A binder for this site on the DUF2283 domain-containing protein from Verrucomicrobiota faced a mixed chemical problem. The surface, mostly β-strand, set acidic side chains right beside small hydrophobic patches, so covering the nonpolar parts risked stripping water from carboxylates that would then need partners. Every structure and every verdict on binding here was computed, and none was measured.

Target sequence: MKKETQKLIVHSSRPPVVEFDAEAMAVYVRFRPGKVARTVECEASSMHVAIDLNGRGDVLGIEAIGMQELVIEQLLAAARVETPKIDYSRARLIATGSLIPA

Starting nanobody, numbered sequentially rather than by an antibody scheme: QVQLQESGGGLVQPGGSLRLSCAASGFTSVPKRMGWFRQAPGKEREFVAASYRRVDITNYADSVKGRFTISTDNAKNTVYLQMNSLNSGDTAVYYCAALVNFNSNYRSPSAWDYWGQGTQVTVSS

The predicted pose of the binder on its target:
């Protein structure tokens, strides 16, 4: 079987944790905790996207740099990551830096 | 096994300059950030500078901004800290650190995954 389009898979149905780092213009969508063993970089025309994997190849999280607006479905498509059904209305959001001008 | 090896510390007069180096090896994935922390006697380890490895984004503690510059040489897998206009408040052990996981709290020492042994910088008054 040819693996020209490698599907990366989230094996957790839990709502993700979304971290914002305003200083780096970085967003991280964390589907599960774990030690990063490997990172896969994706070619995306409008942003830098990388997928963190554990030692078994399971997706831990997705990093996007240069994103002004997070649309999770768009990020999953750009990263070629497949998920089970997830209730994103329960996602936790964590931010550092100022999101409101002084 | 991951190793971070600092070098370039020493004794310098106020107003002087030093360049620290950190050679990195043994990573199975590229760290999200490389950075520098410092610890003066009797004080907590504090953030100095960090570089985001995938893009050209650098961050500094307010106390060193404009005087210190972090840079990288990816071909040598080395991170540098250029320290100019040094004063007695800069005396500390300087530690290289690597952050493999994403962590938005990177200014805290507790966020970082790997540490070097440290190199002493002493600014004599």
């Amino acid at each position: 079987m040819k693996k020209e389009t490698q599907k990366l898979i989230v094996h957790s149905s839990r709502p993700p944790v979304v971290e914002f780092d305003a200083e780096a213009m970085a967003v991280y969508v964390r589907f599960r905790p774990g030690k990063v063993a490997r990172t896969v970089e994706c070619e995306a025309s409008s942003m830098h996207v990388a997928i963190d994997l554990n030692g078994r190849g399971d997706v831990l999280g997705i990093e996007a740099i240069g994103m002004q607006e997070l649309v999770i479905e768009q990020l999953l498509a750009a990263a070629r990551v497949e998920t089970p059904k997830i209730d994103y209305s329960r996602a936790r959001l964590i931010a550092t830096g100022s999101l409101i001008p002084a | 096994q991951v190793q971070l090896q600092e070098s370039g510390g020493g004794l310098v007069q106020p107003g002087g300059s030093l360049r620290l180096s950190c050679a990195a090896s043994g990573f199975t994935s590229v760290p999200k950030r490389m950075g520098w922390f410092r610890q003066a006697p009797g004080k907590e380890r504090e953030f100095v500078a960090a570089s985001y490895r995938r893009v050209d984004i650098t961050n500094y503690a307010d106390s060193v901004k404009g005087r210190f510059t972090i840079s990288t040489d990816n071909a040598k897998n080395t991170v540098y800290l250029q320290m100019n206009s040094l004063n007695s408040g800069d005396t500390a052990v300087y530690y290289c650190a690597a952050l493999v996981n994403f962590n938005s709290n990177y200014r805290s020492p507790s966020a970082w995954d790997y540490w070097g042994q440290g190199t002493q910088v002493t600014v004599s008054s």

At the outset, the binder's K32, R33, R54 and R107 formed salt bridges, while Y52 in CDR2 and F102 in CDR3 laid aromatic rings against the target. Each step added mutations to the running best, initially this design.

V55G/N101E left the binder a weaker one by prediction. In CDR3, E101 gained a salt bridge to the target's R30, but glycine in CDR2 gave up the valine's contact with target H48 and I65. The binder's R53 picked up target E41, while R54 lost its bridge to E63. The new charge pairs apparently did not cover the losses.

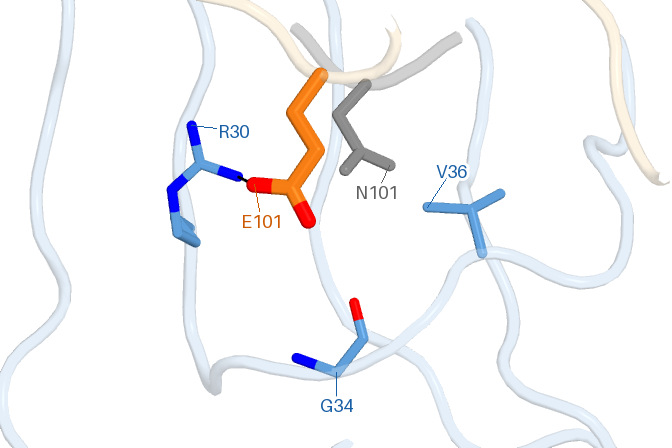
N101E near target R30, G34 and V36, with the old side chain gray, the new one orange and target residues blue. Only one of the repeated predictions is pictured each time, with dashes for its possible hydrogen bonds; a bond that most other predictions lack is treated as absent in the text.

For the N101R/R107S/Y114R variant, we expected weaker binding than the running best's. No reliable pose emerged, so the contacts could not say why. Serine could not have kept R107's salt bridge to target E23, and N101 had only grazed target G34 and V36.

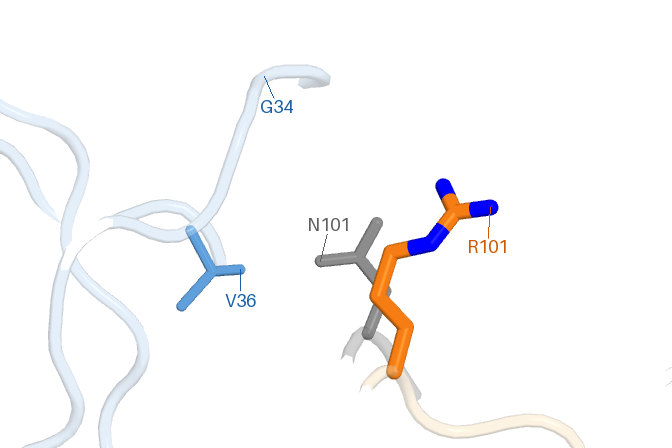
N101R beside target G34 and V36.

In S29R/F102Y/N105T, predicted recognition of the target was poorer, again without a trustworthy pose. S29 and N105 had been peripheral, whereas F102 had nestled among target E19, A26, Y28 and E63, where an added hydroxyl might have been hard to accommodate.

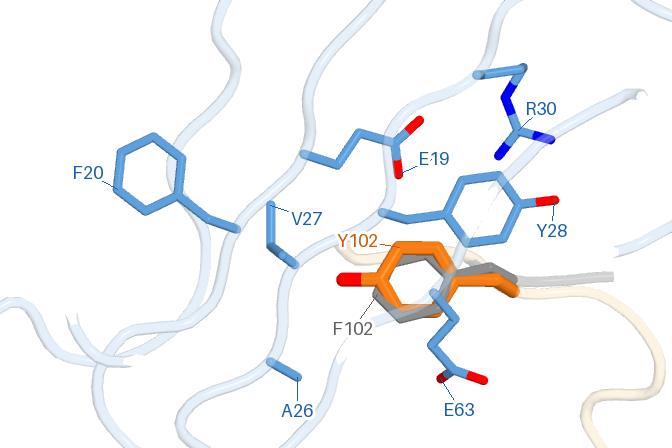
F102Y among target E19, A26, Y28, R30 and E63.

The computed call for Y52S/R54Y/S104N was that binding fell sharply. The variant could not be placed with confidence. It had removed Y52's ring from target A24 and I65, taken away R54's charge beside E63, and altered the serine that hydrogen-bonded to E19; any of these could have been costly.

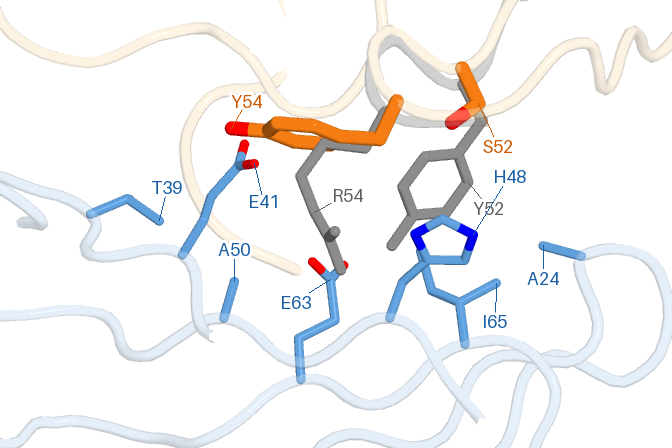
R54Y and Y52S, laid onto the earlier pose, near target A24, E41, E63 and I65.

R33V/F102Y/R107H made a far weaker predicted binder, with no dependable pose. Besides altering the F102 ring, it removed the arginines paired with target D21 and E23, plausibly leaving those acids uncompensated.

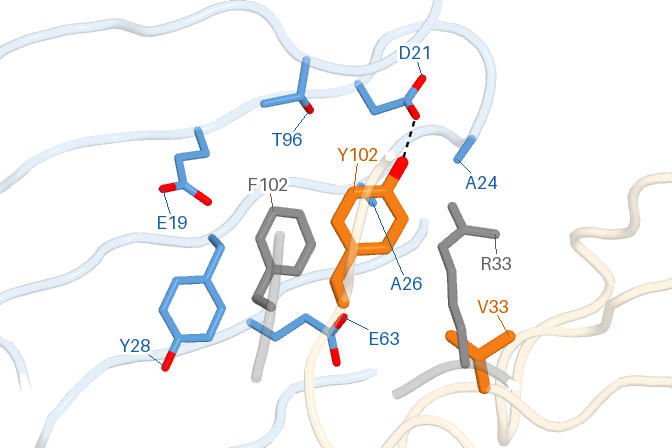
F102Y and R33V near target E19, D21, A26 and Y28.

For V30T/I57S, we expected stronger binding, and it became the running best. Position 30 in CDR1 had no lasting contact either way, and the smaller S57 still touched target A24. Around it, Y52 reached target A26, R54 reached I65 and N59 hydrogen-bonded to E23, although V55 left H48. Perhaps trimming the isoleucine let CDR2 settle closer, but the mutations were not separated.

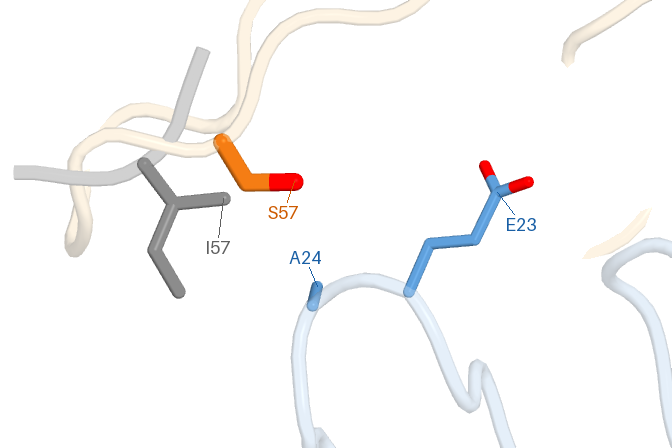
I57S beside target E23 and A24.

With F27S/S29D, modelled recognition was poorer than in the running best. In CDR1, position 29 exchanged a hydrogen bond to target T39 for one to the R38 backbone, and position 27 made no stable contact before or after. That hardly explained the decline, though F27 may have supported the loop's shape.

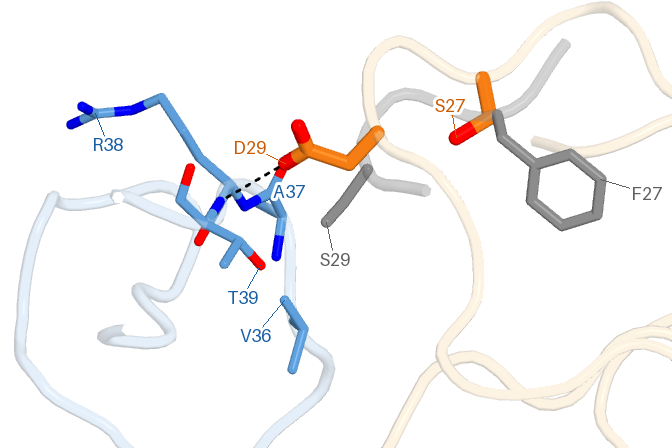
S29D and F27S near target V36, A37, R38 and T39.

The prediction for S29D/L99Q/N101Q was that binding went up, and all three were carried forward. D29 now lay against target R38 and T39, bonding to the T39 backbone. Q101 kept the asparagine's hydrogen bond to the target G34 backbone and added one to that of V36, as might suit a longer amide. Position 99 stayed out of contact; R54 gained a bond to target H48, and N59 lost its bond to E23. Having appeared in both a loss and a gain, S29D could claim little by itself.

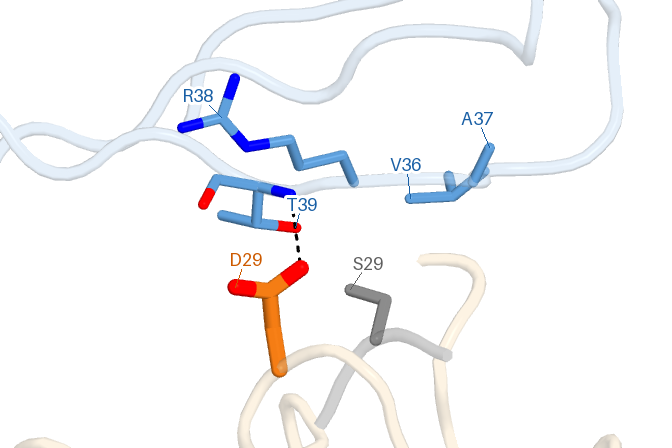
S29D alongside target V36, A37, R38 and T39.

V55L/Q101D/S104R left a much weaker binder in the prediction, and no credible pose. Leucine added bulk beside target I65, aspartate lacked Q101's side-chain donor for backbone carbonyls, and arginine probably crowded the spot where S104 had bonded to target E19 and T96.

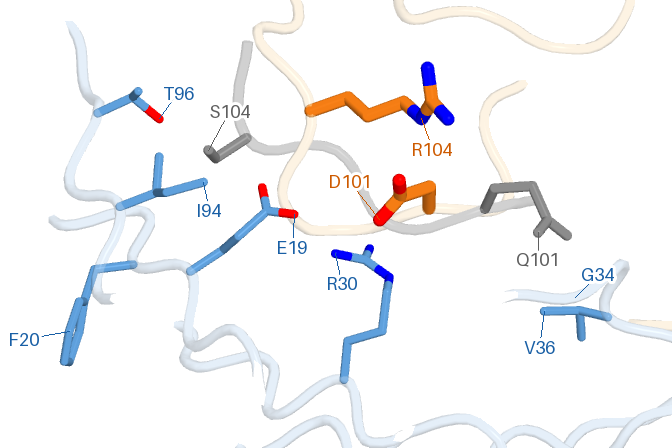
S104R and Q101D, laid onto the earlier pose, near target E19, G34, V36 and T96.

For R53Q/S104G/R107N, expected binding was weaker than the running best's. Q53 lost the arginine's salt bridge to target E41, and G104 kept only a backbone bond to E19, losing T96 altogether. R54 also let go of target H48. Position 107, by now disengaged, gained a bond to the target's P101 backbone, and N105 met target I100, but these seemed poor compensation.

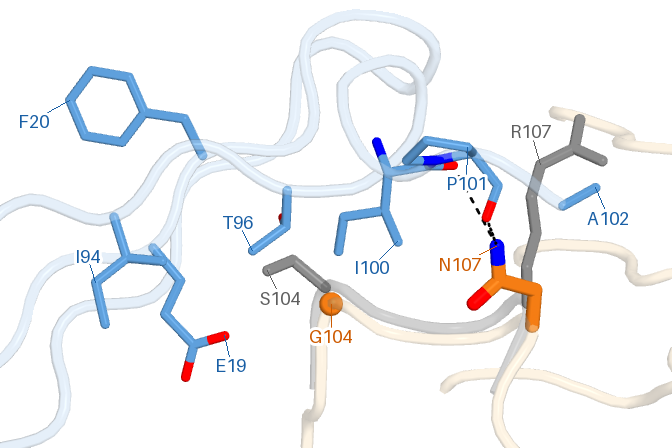
S104G and R107N near target E19, T96, I100 and P101.

In V55A/T58W/Y106R, computed recognition was far poorer. R106 replaced the tyrosine's hydrogen bond to target E23 with salt bridges to D21 and E23, A55 still met I65, and W58 merely brushed E23. The whole pose shifted, however, and despite new contacts from S57 and F102, D29 came away from target R38 and T39. Attractive local charge pairing had not ensured a better overall fit.

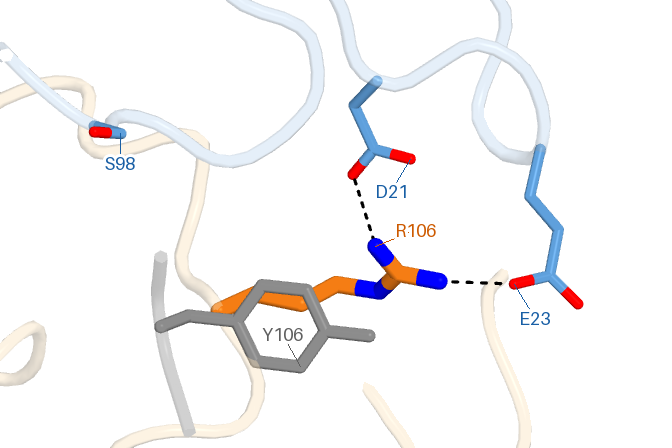
Y106R near target D21, E23 and S98.

The call for Y52F/S57D/F102R was a steep drop in predicted binding. With no convincing pose, the reasons were conjecture: F52 lacked the hydroxyl that had bonded to target E63, D57 brought negative charge near E23, and R102 replaced the ring against Y28 with a flexible cation.

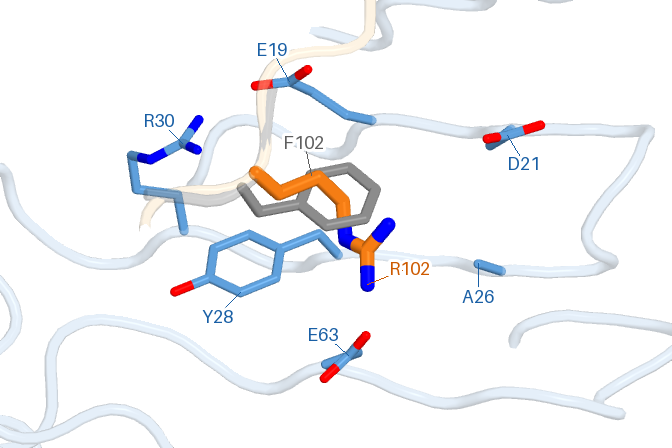
F102R, laid onto the earlier pose, among target E19, A26, Y28 and R30.

V55S/N103S gave an about equally good predicted binder and was not kept. S55 traded the valine's contact with target I65 for contact with A24 and a hydrogen bond to its backbone, while R54 lost H48. Position 103 only skimmed target E19 in either form.

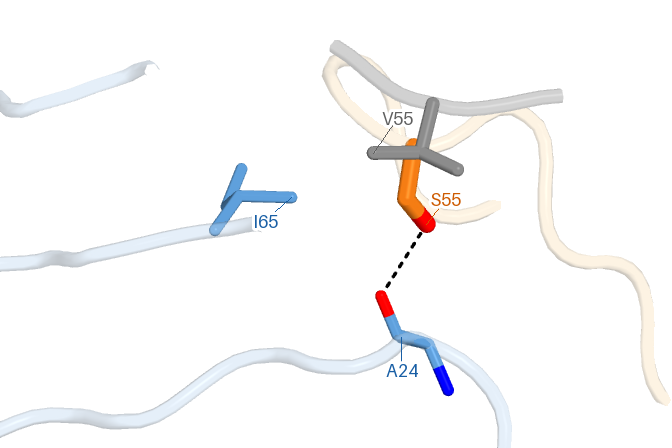
V55S between target A24 and I65.

For P31I/V55S/N103S, we expected stronger binding, and this became the running best. Only P31I distinguished it from the preceding variant, so that mutation made the difference in this background, although neither residue at 31 held a target contact. Replacing the rigid proline probably let CDR1 rearrange: T30 now rested on target V36 and R38, while D29 withdrew from R38 and T39. S55 again bonded to the A24 backbone, and R54 reached target A50.

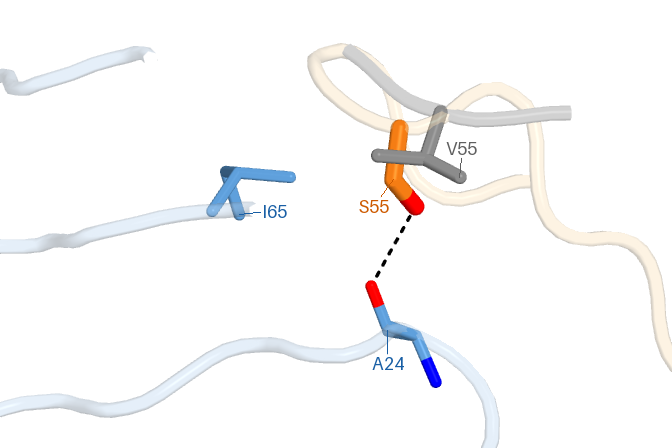
V55S shown with target A24 and I65.

In T30N/R33E/F102Y, predicted recognition was much poorer, and the pose was unresolved. E33 reversed the charge that had paired with target D21, a likely source of repulsion, but T30's new contacts and the F102 ring were altered too.

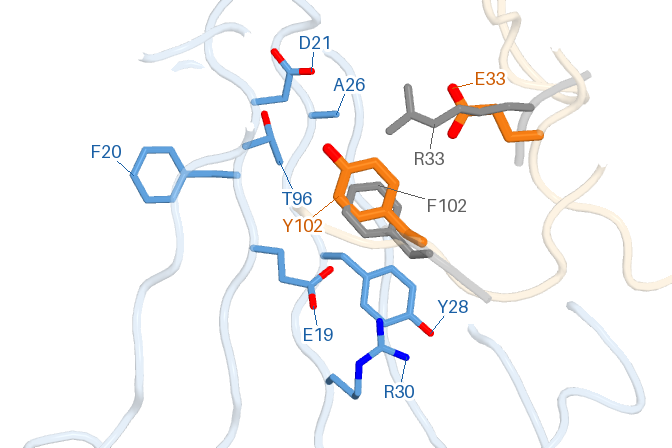
F102Y and R33E near target E19, D21, A26 and Y28.

The computed call for F27K/N59T was that binding stayed roughly flat, so the running best stood. Both positions remained on the fringe, 27 by target A37 and 59 by E23. D29 regained its bond to the target T39 backbone, without evident benefit.

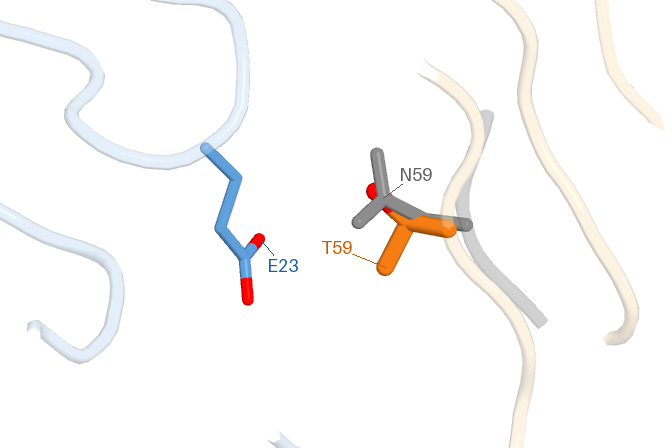
N59T beside target E23.

Y52K/F102S/S103T left the binder far weaker by prediction. K52 formed a salt bridge with target E63 and still touched A24, but abandoned A26 and I65, while R54 lost its own bridge to E63. S102 gave up the ring's contacts with target A26 and Y28 and the backbone bond to R30. T103 added hydrogen bonds to target E19, yet polar gains apparently could not replace the aromatic surface.

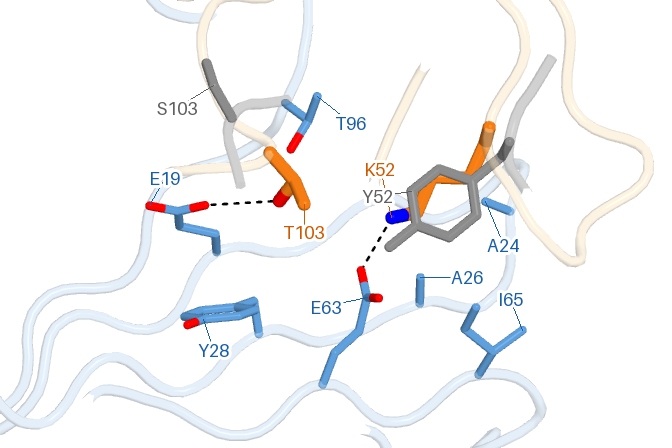
Y52K and S103T near target E19, A24, A26, E63 and I65.

The best design overall thus carried S29D/V30T/P31I/V55S/I57S/L99Q/N101Q/N103S. It had a confidently modelled interface and was predicted to bind far better than the start.

Final sequence: QVQLQESGGGLVQPGGSLRLSCAASGFTDTIKRMGWFRQAPGKEREFVAASYRRSDSTNYADSVKGRFTISTDNAKNTVYLQMNSLNSGDTAVYYCAAQVQFSSNYRSPSAWDYWGQGTQVTVSS

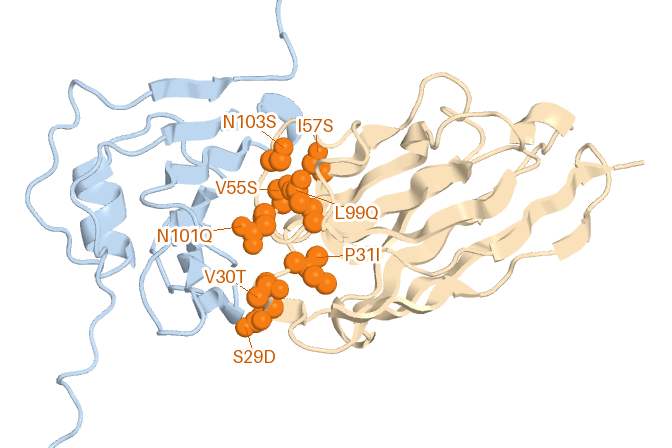
The final complex, target pale blue and binder pale orange, with side chains that differ from the start as orange spheres.

Taken together, the predictions favored an aromatic core ringed by matched polar groups. The binder's Y52 covered target A24, A26 and I65 while bonding to E63, and F102 lay against A26 and Y28. Basic residues answered the target's acids: K32 with D52, R33 with D21, and R54 with E41 and E63. Small hydroxyl residues suited the margins, with S104 at target E19 and T96, and S55 and S57 at the backbone of A24 and E23. Y106 bonded to target E23, a neutral Q101 to the backbone of G34 and V36, and isoleucine in place of proline at 31 seemed to help T30 reach V36 and R38.

The predictions disfavored variants that replaced either core ring, even conservatively, removed R33, changed S104, put a charge at 101, or bought salt bridges at the expense of packing. Since those mutations always came with others, they marked positions to treat cautiously rather than individually proven requirements.